Side-chain swaps in a minibinder for a lactonase family protein

A tryptophan sits in a strand near the end of the target, a lactonase family protein from Bacteroidota. A 93-residue minibinder lies against that stretch. All structures and effects here are computed from predicted interfaces, not measured.

Target: MHLSADGKFLYASNRGDANNIAIYRVNKTDGKLTIVGFQPVLGKAPRNFSIDPSGKFLLCANQDSNEIVIFKRNKNTGLLTDTGKRIDIPKPVCIKWVKK

Starting binder: MSDLELVRRELERRLPIEEIEVDEEERRIRFRLRSGRRYFLSVSRPIIDALDEGEDLDGEGEYIPLALVRVDEEEPPENELSRREVREILRRL

Co-folded model of the target and the binder:
Amino acid sequence: MHLSADGKFLYASNRGDANNIAIYRVNKTDGKLTIVGFQPVLGKAPRNFSIDPSGKFLLCANQDSNEIVIFKRNKNTGLLTDTGKRIDIPKPVCIKWVKK
Amino acid sequence: MSDLELVRRELERRLPIEEIEVDEEERRIRFRLRSGRRYFLSVSRPIIDALDEGEDLDGEGEYIPLALVRVDEEEPPENELSRREVREILRRL
């Protein structure tokens, strides 16, 4: 699960469906979650996904299709759009951002 | 200090590493944890390049993107990390 930096959206893929990212809006007052969409991961065996530090992109590590899929993230709706960009890397399991 | 050296220092500070090697030319860090498991970590310029859409990208100056890949030892068993091991590595970085 990953919460957006502004706390407005939550992204999850751990409900036994390894092929989708569920997108939830977070109610600011009571923390309740409302489903706003699902995004296919567009690959096989997603092991991890990560929102970049700017919040503009979500990267999904698809272990068995040997790629990281890059989505553009709409900060206002939380929805994801496939950029068409892929990073070819064998069996990615995790994406991390290390601050300098 | 290079990006790889920064990442190496963070790995050594946060993880129970027994062996670690930095390959500047291939932009890889190979390490072995106290458990005996081996990993390599690719500091991926392709991640930076793919996100470079002008001045809106943020990661070139402030963050180093990493893609962690598990490396089997000389006799590769499984290509999967356990969920616990992945979470521990991420928590420590």
């Amino acid at each position: 699960m990953h919460l957006s930096a502004d706390g407005k959206f939550l992204y999850a893929s751990n409900r036994g469906d390894a092929n989708n990212i569920a997108i939830y809006r977070v109610n600011k007052t009571d923390g309740k979650l409302t489903i706003v969409g699902f995004q296919p991961v567009l690959g096989k065996a997603p092991r991890n996904f990560s929102i970049d530090p700017s919040g503009k992109f979500l990267l999904c590590a698809n272990q068995d299709s040997n790629e990281i899929v890059i989505f553009k993230r709409n900060k206002n709706t939380g929805l994801l759009t496939d950029t068409g960009k892929r990073i070819d890397i064998p069996k990615p399991v995790c994406i991390k951002w290390v601050k300098k | 200090m290079s990006d790889l050296e920064l990442v190496r220092r963070e790995l050594e500070r946060r993880l129970p590493i027994e062996e670690i090697e930095v390959d500047e030319e291939e932009r890889r860090i190979r390490f072995r944890l106290r458990s005996g498991r081996r990993y390599f970590l690719s500091v991926s310029r392709p991640i930076i390049d793919a996100l470079d859409e002008g001045e809106d990208l943020d990661g070139e100056g402030e963050y180093i993107p990493l893609a962690l890949v598990r490396v089997d030892e000389e006799e590769p068993p499984e290509n999967e990390l356990s969920r616990r091991e992945v979470r521990e590595i991420l928590r420590r970085l």

Every swap is in the binder. Each trial is compared with the parent sequence, the best design so far, which stays in place unless a variant beats it.

Trial 1. What is the predicted verdict on E60D/L68M/L81F: help, hindrance or neither?

Result: Neither, really, so the parent sequence stays. In the binder's fourth strand, Met68 keeps leucine's backbone hydrogen bonds to target Val93 and Cys94 but packs only against Cys94. Loop residue 60 loses its backbone hydrogen bond to target Lys100, and helix position 81 makes no lasting contact either way. New contacts, from binder Leu57 to Asp52 and binder Glu62 to Lys99, may offset the losses.

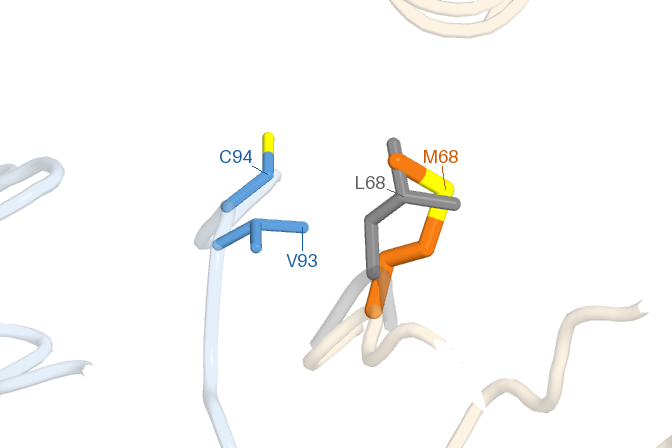
L68M beside target Val93 and Cys94, with the old side chain gray, the new one orange and target residues blue. Only one of the repeated predictions is pictured each time, with dashes for its possible hydrogen bonds; the text counts only contacts that most of the models share.

Trial 2. How does I64Q/L68Y/L93Q change predicted binding?

Result: It erodes binding, leaving no dependable pose. Binder Ile64 pairs its backbone with target Val98 and packs against Lys100, while loop residue Leu93 only grazes target Lys96. Polar glutamine at 64 or bulky tyrosine at 68 could disturb the strand pairing, but their effects cannot be separated.

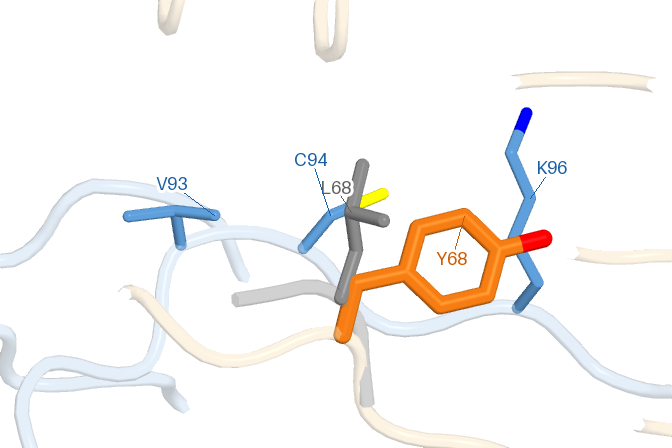
L68Y with target Val93, Cys94 and Lys96.

Trial 3. Tighter or looser predicted binding after L66E/L68M?

Result: Looser, with the binder's placement uncertain. Strand residue Leu66 hydrogen-bonds through its backbone to target Lys96 and packs against Lys96 and Val98. Since Met68 was tolerated earlier, suspicion falls on Glu66, whose charge may suit this nonpolar contact poorly despite the nearby lysine.

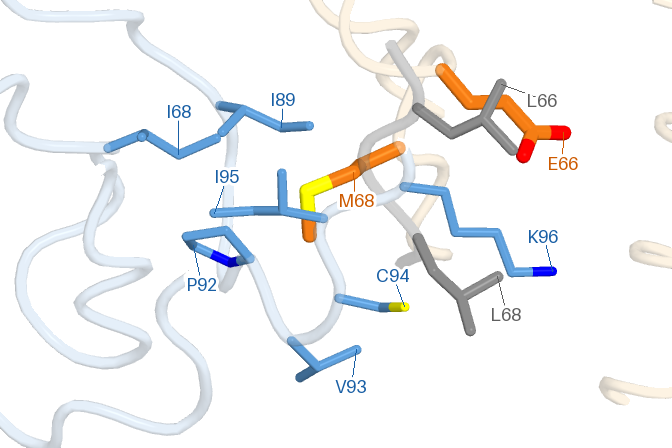
L68M and L66E with target Val93, Cys94, Ile95 and Lys96.

Trial 4. Is D3I/P46W expected to help, hinder or do neither?

Result: It hinders, and no reliable complex emerges. Asp3, in the binder's first helix, forms a salt bridge with target Lys100 that isoleucine cannot make. Pro46, in the second helix, just brushes target Ile87, and tryptophan may crowd that spot.

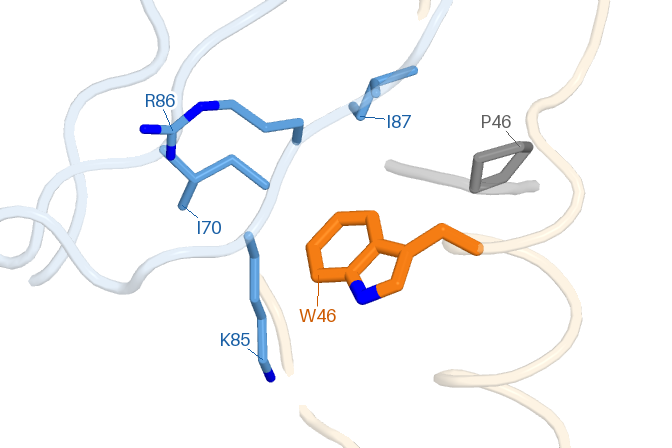
P46W with target Ile70, Lys85, Arg86 and Ile87.

Trial 5. What does E62W/I64M/L66H do to modelled binding?

Result: It weakens binding, and the pose becomes doubtful. The original loop residue 62 and strand residues 64 and 66 form backbone hydrogen bonds with target Lys100, Val98 and Lys96, respectively. Replacing all three side chains may unsettle this ladder, though no single swap can be blamed.

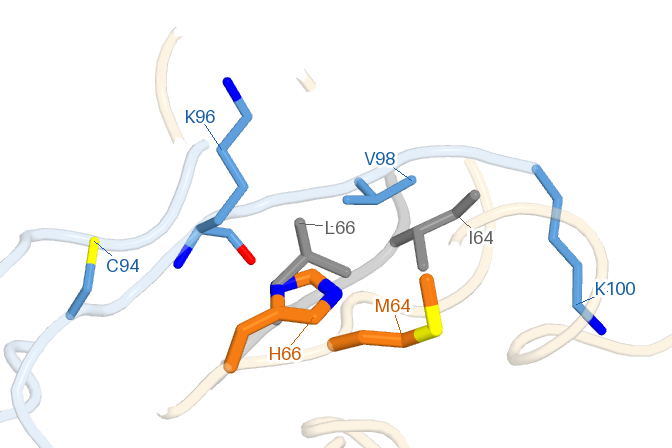
L66H and I64M with target Cys94, Lys96, Val98 and Lys100.

Trial 6. Is binding predicted to tighten or loosen with L66G?

Result: It loosens, with no trustworthy placement. Glycine could still form backbone hydrogen bonds, but it removes leucine's packing against target Lys96 and Val98 and makes the strand more flexible. Backbone pairing alone seems insufficient here.

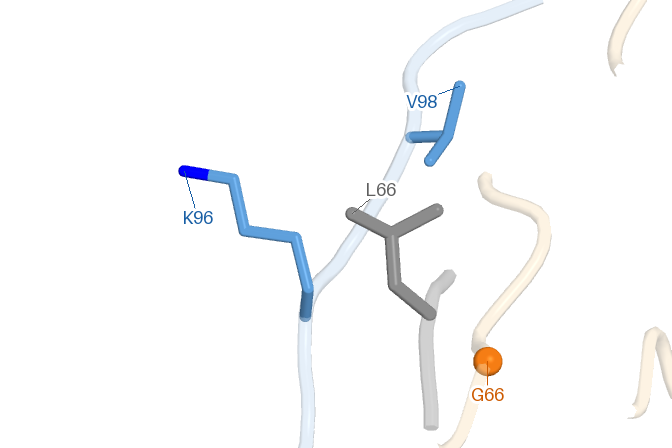
L66G with target Lys96 and Val98.

Trial 7. Would the prediction call I64E/L81F a help, a hindrance or neither?

Result: A hindrance, with the docking unresolved. Phe81 was tolerated in trial 1, which points to Glu64. Isoleucine probably rests on the hydrocarbon part of target Lys100, a contact that an opposite charge need not replace.

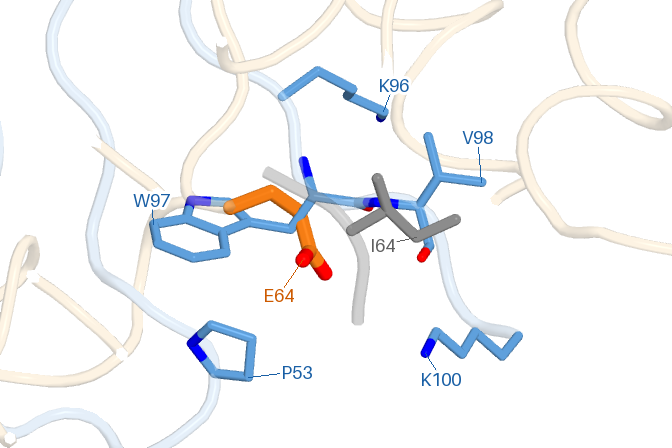
I64E, overlaid on the earlier design's pose, with target Trp97, Val98 and Lys100.

Trial 8. What happens to computed binding with P46H/I47V/L51E?

Result: It declines, and no convincing pose remains. Binder Ile47, next to Pro46 in the second helix, packs against target Ile87, and loop residue Leu51 against Phe57 and Ile70. Shortening one and charging the other plausibly spoils this hydrophobic patch, though His46 may also contribute.

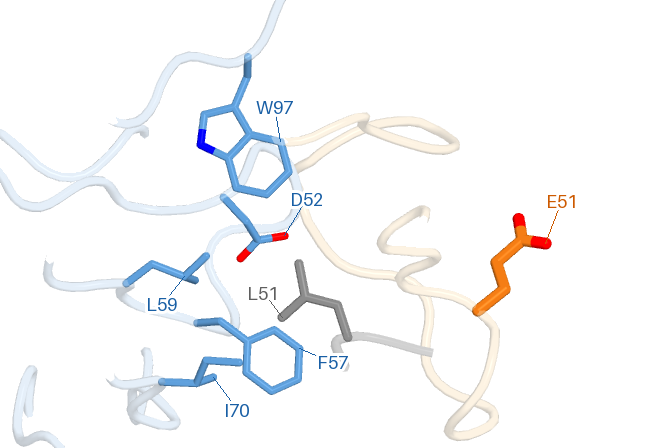
L51E, overlaid on the earlier design's pose, with target Phe57, Leu59 and Ile70.

Trial 9. Tighter or looser after Y63K, by prediction?

Result: Looser, and the complex is poorly defined. In the binder's fourth strand, Tyr63 packs against target Pro53, Trp97, Val98 and Lys99. Lysine lacks that broad ring and brings positive charge near Lys99, either of which could explain the loss.

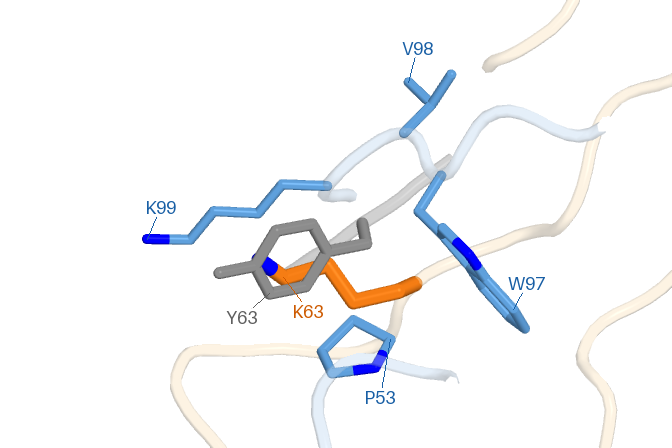
Y63K with target Pro53, Trp97, Val98 and Lys99.

Trial 10. What is the computed verdict on I64F: help, hindrance or neither?

Result: A hindrance, with no firm pose. Phenylalanine is hydrophobic, so that property alone is not enough beside target Val98 and Lys100. Every replacement tried at 64 has appeared in a poorer design, suggesting that isoleucine's compact, strand-favoring shape matters.

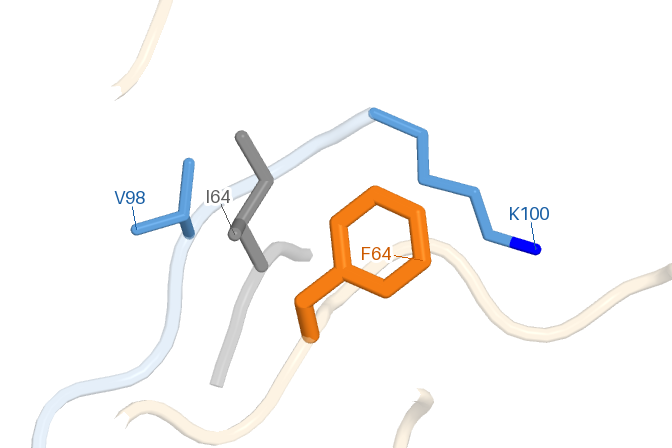
I64F with target Val98 and Lys100.

Trial 11. How does D3Y alter expected binding?

Result: It erodes binding, leaving the binder's position unclear. This swap alone gives up the salt bridge to target Lys100. Like isoleucine earlier, tyrosine may be a poor substitute for a small polar group beside that lysine.

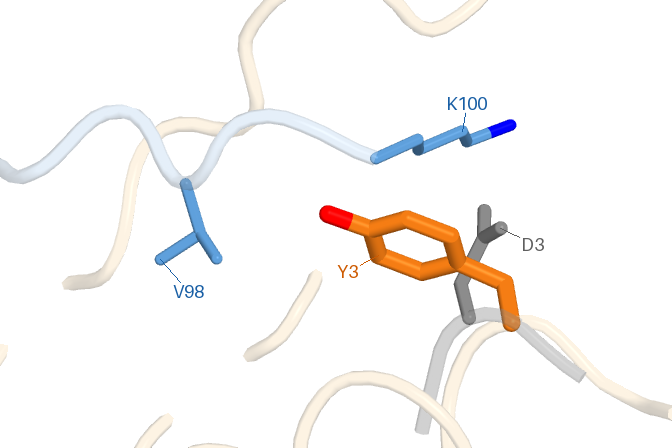
D3Y, overlaid on the earlier design's pose, with target Val98 and Lys100.

Trial 12. Does L68S give tighter or looser modelled binding?

Result: Looser, without a credible docked arrangement. Small, polar serine probably cannot cover target Val93 and Cys94 as leucine does. The tolerance of methionine also suggests a need for a medium-sized nonpolar side chain.

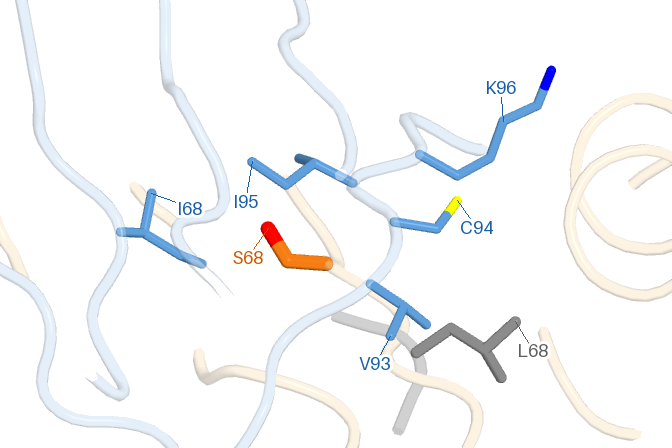
L68S, overlaid on the earlier design's pose, with target Val93, Cys94 and Lys96.

Trial 13. Is L66I/L90E a predicted help, a hindrance or neither?

Result: A help, and this becomes the parent sequence. Ile66 keeps leucine's backbone bond to target Lys96 and its packing against Lys96 and Val98. In the third helix, Glu90 still packs against target Cys94 and gains a hydrogen bond to Asn48, though Leu90's backbone bond to Lys96 is absent. Binder Glu78 also forms a salt bridge with target Arg47. Isoleucine's strand preference and the new polar contacts could both contribute.

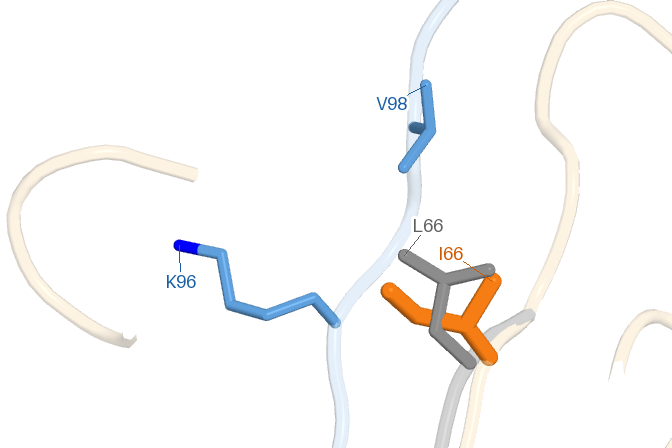
L66I with target Lys96 and Val98.

Trial 14. Briefly, how does L57I change predicted binding?

Result: It boosts binding and is carried forward. In this binder loop, leucine packs only against target Phe57. Isoleucine also reaches Asp52, Leu59 and Trp97, and its backbone hydrogen-bonds to Trp97. Branching closer to the backbone apparently seats the loop better on this largely hydrophobic surface.

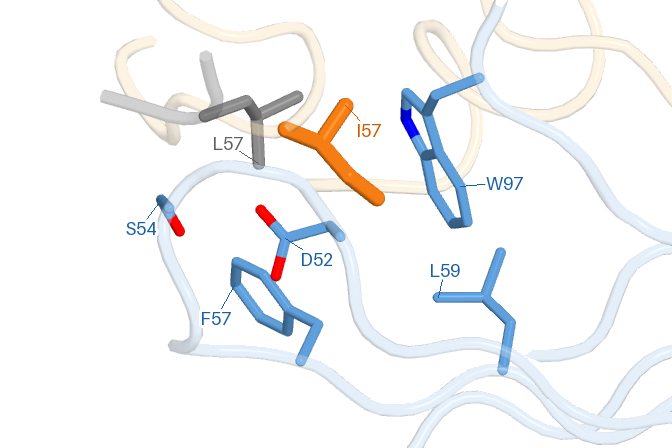
L57I with target Asp52, Phe57, Leu59 and Trp97.

Trial 15. Tighter or looser computed binding after V86G?

Result: Looser, so the parent sequence keeps valine. Val86, in the binder's third helix, packs against target Val93, whereas glycine merely skims Arg47. Binder Ile57 also loses contact with target Leu59. Lost packing and glycine's weak helix preference are both plausible causes.

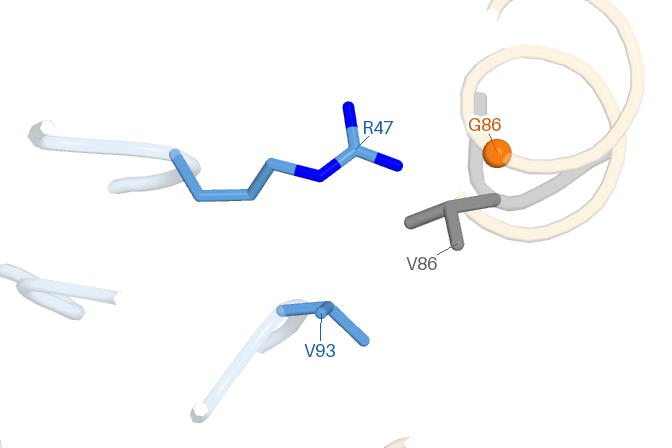
V86G with target Arg47 and Val93.

Trial 16. Do the predictions make D3N/S42T/V69S a help, a hindrance or neither?

Result: A large help, and all three swaps are kept. Asn3 replaces the salt bridge to target Lys100 with a hydrogen bond, so charge appears dispensable there. In the third strand, Thr42 packs against target Ile89, which serine hardly reached, probably thanks to its added methyl group. In the fourth, Ser69 trades valine's packing against Ile89 and Pro90 for a hydrogen bond to Pro90's backbone. Binder Ile57 loses contact with target Phe57. The gain cannot be assigned to any one swap.

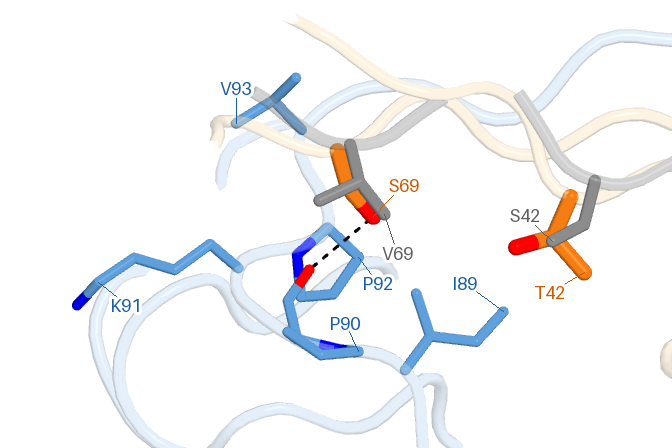
V69S and S42T with target Ile89, Pro90 and Lys91.

The best design overall carries D3N/S42T/L57I/L66I/V69S/L90E. Its predicted interface is confident and far better than the starting one.

Final binder: MSNLELVRRELERRLPIEEIEVDEEERRIRFRLRSGRRYFLTVSRPIIDALDEGEDIDGEGEYIPIALSRVDEEEPPENELSRREVREIERRL

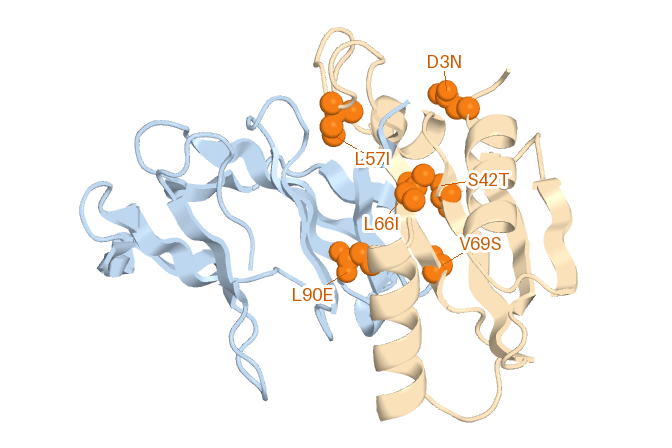
The whole final complex, with the target pale blue, the binder pale orange and the changed side chains as orange spheres.

The predictions favor a binder that pairs its backbone along the target from Lys91 to Lys100 and supports that pairing with well-fitted side chains: an aromatic ring at binder position 63, isoleucine at 64, isoleucine or leucine at 66, and leucine or perhaps methionine at 68. Around that strand, they favor binder Ile57 against target Trp97, Val86 against target Val93, and a small polar residue at 3 for target Lys100. Hydrophobic residues at 47 and 51, along with Thr42, Ser69 and Glu90, are supported only by combined swaps. The predictions argue against glycine at 66 or 86, lysine at 63, phenylalanine at 64, serine at 68, tyrosine at 3 and, less directly, glutamate at 64 or 66.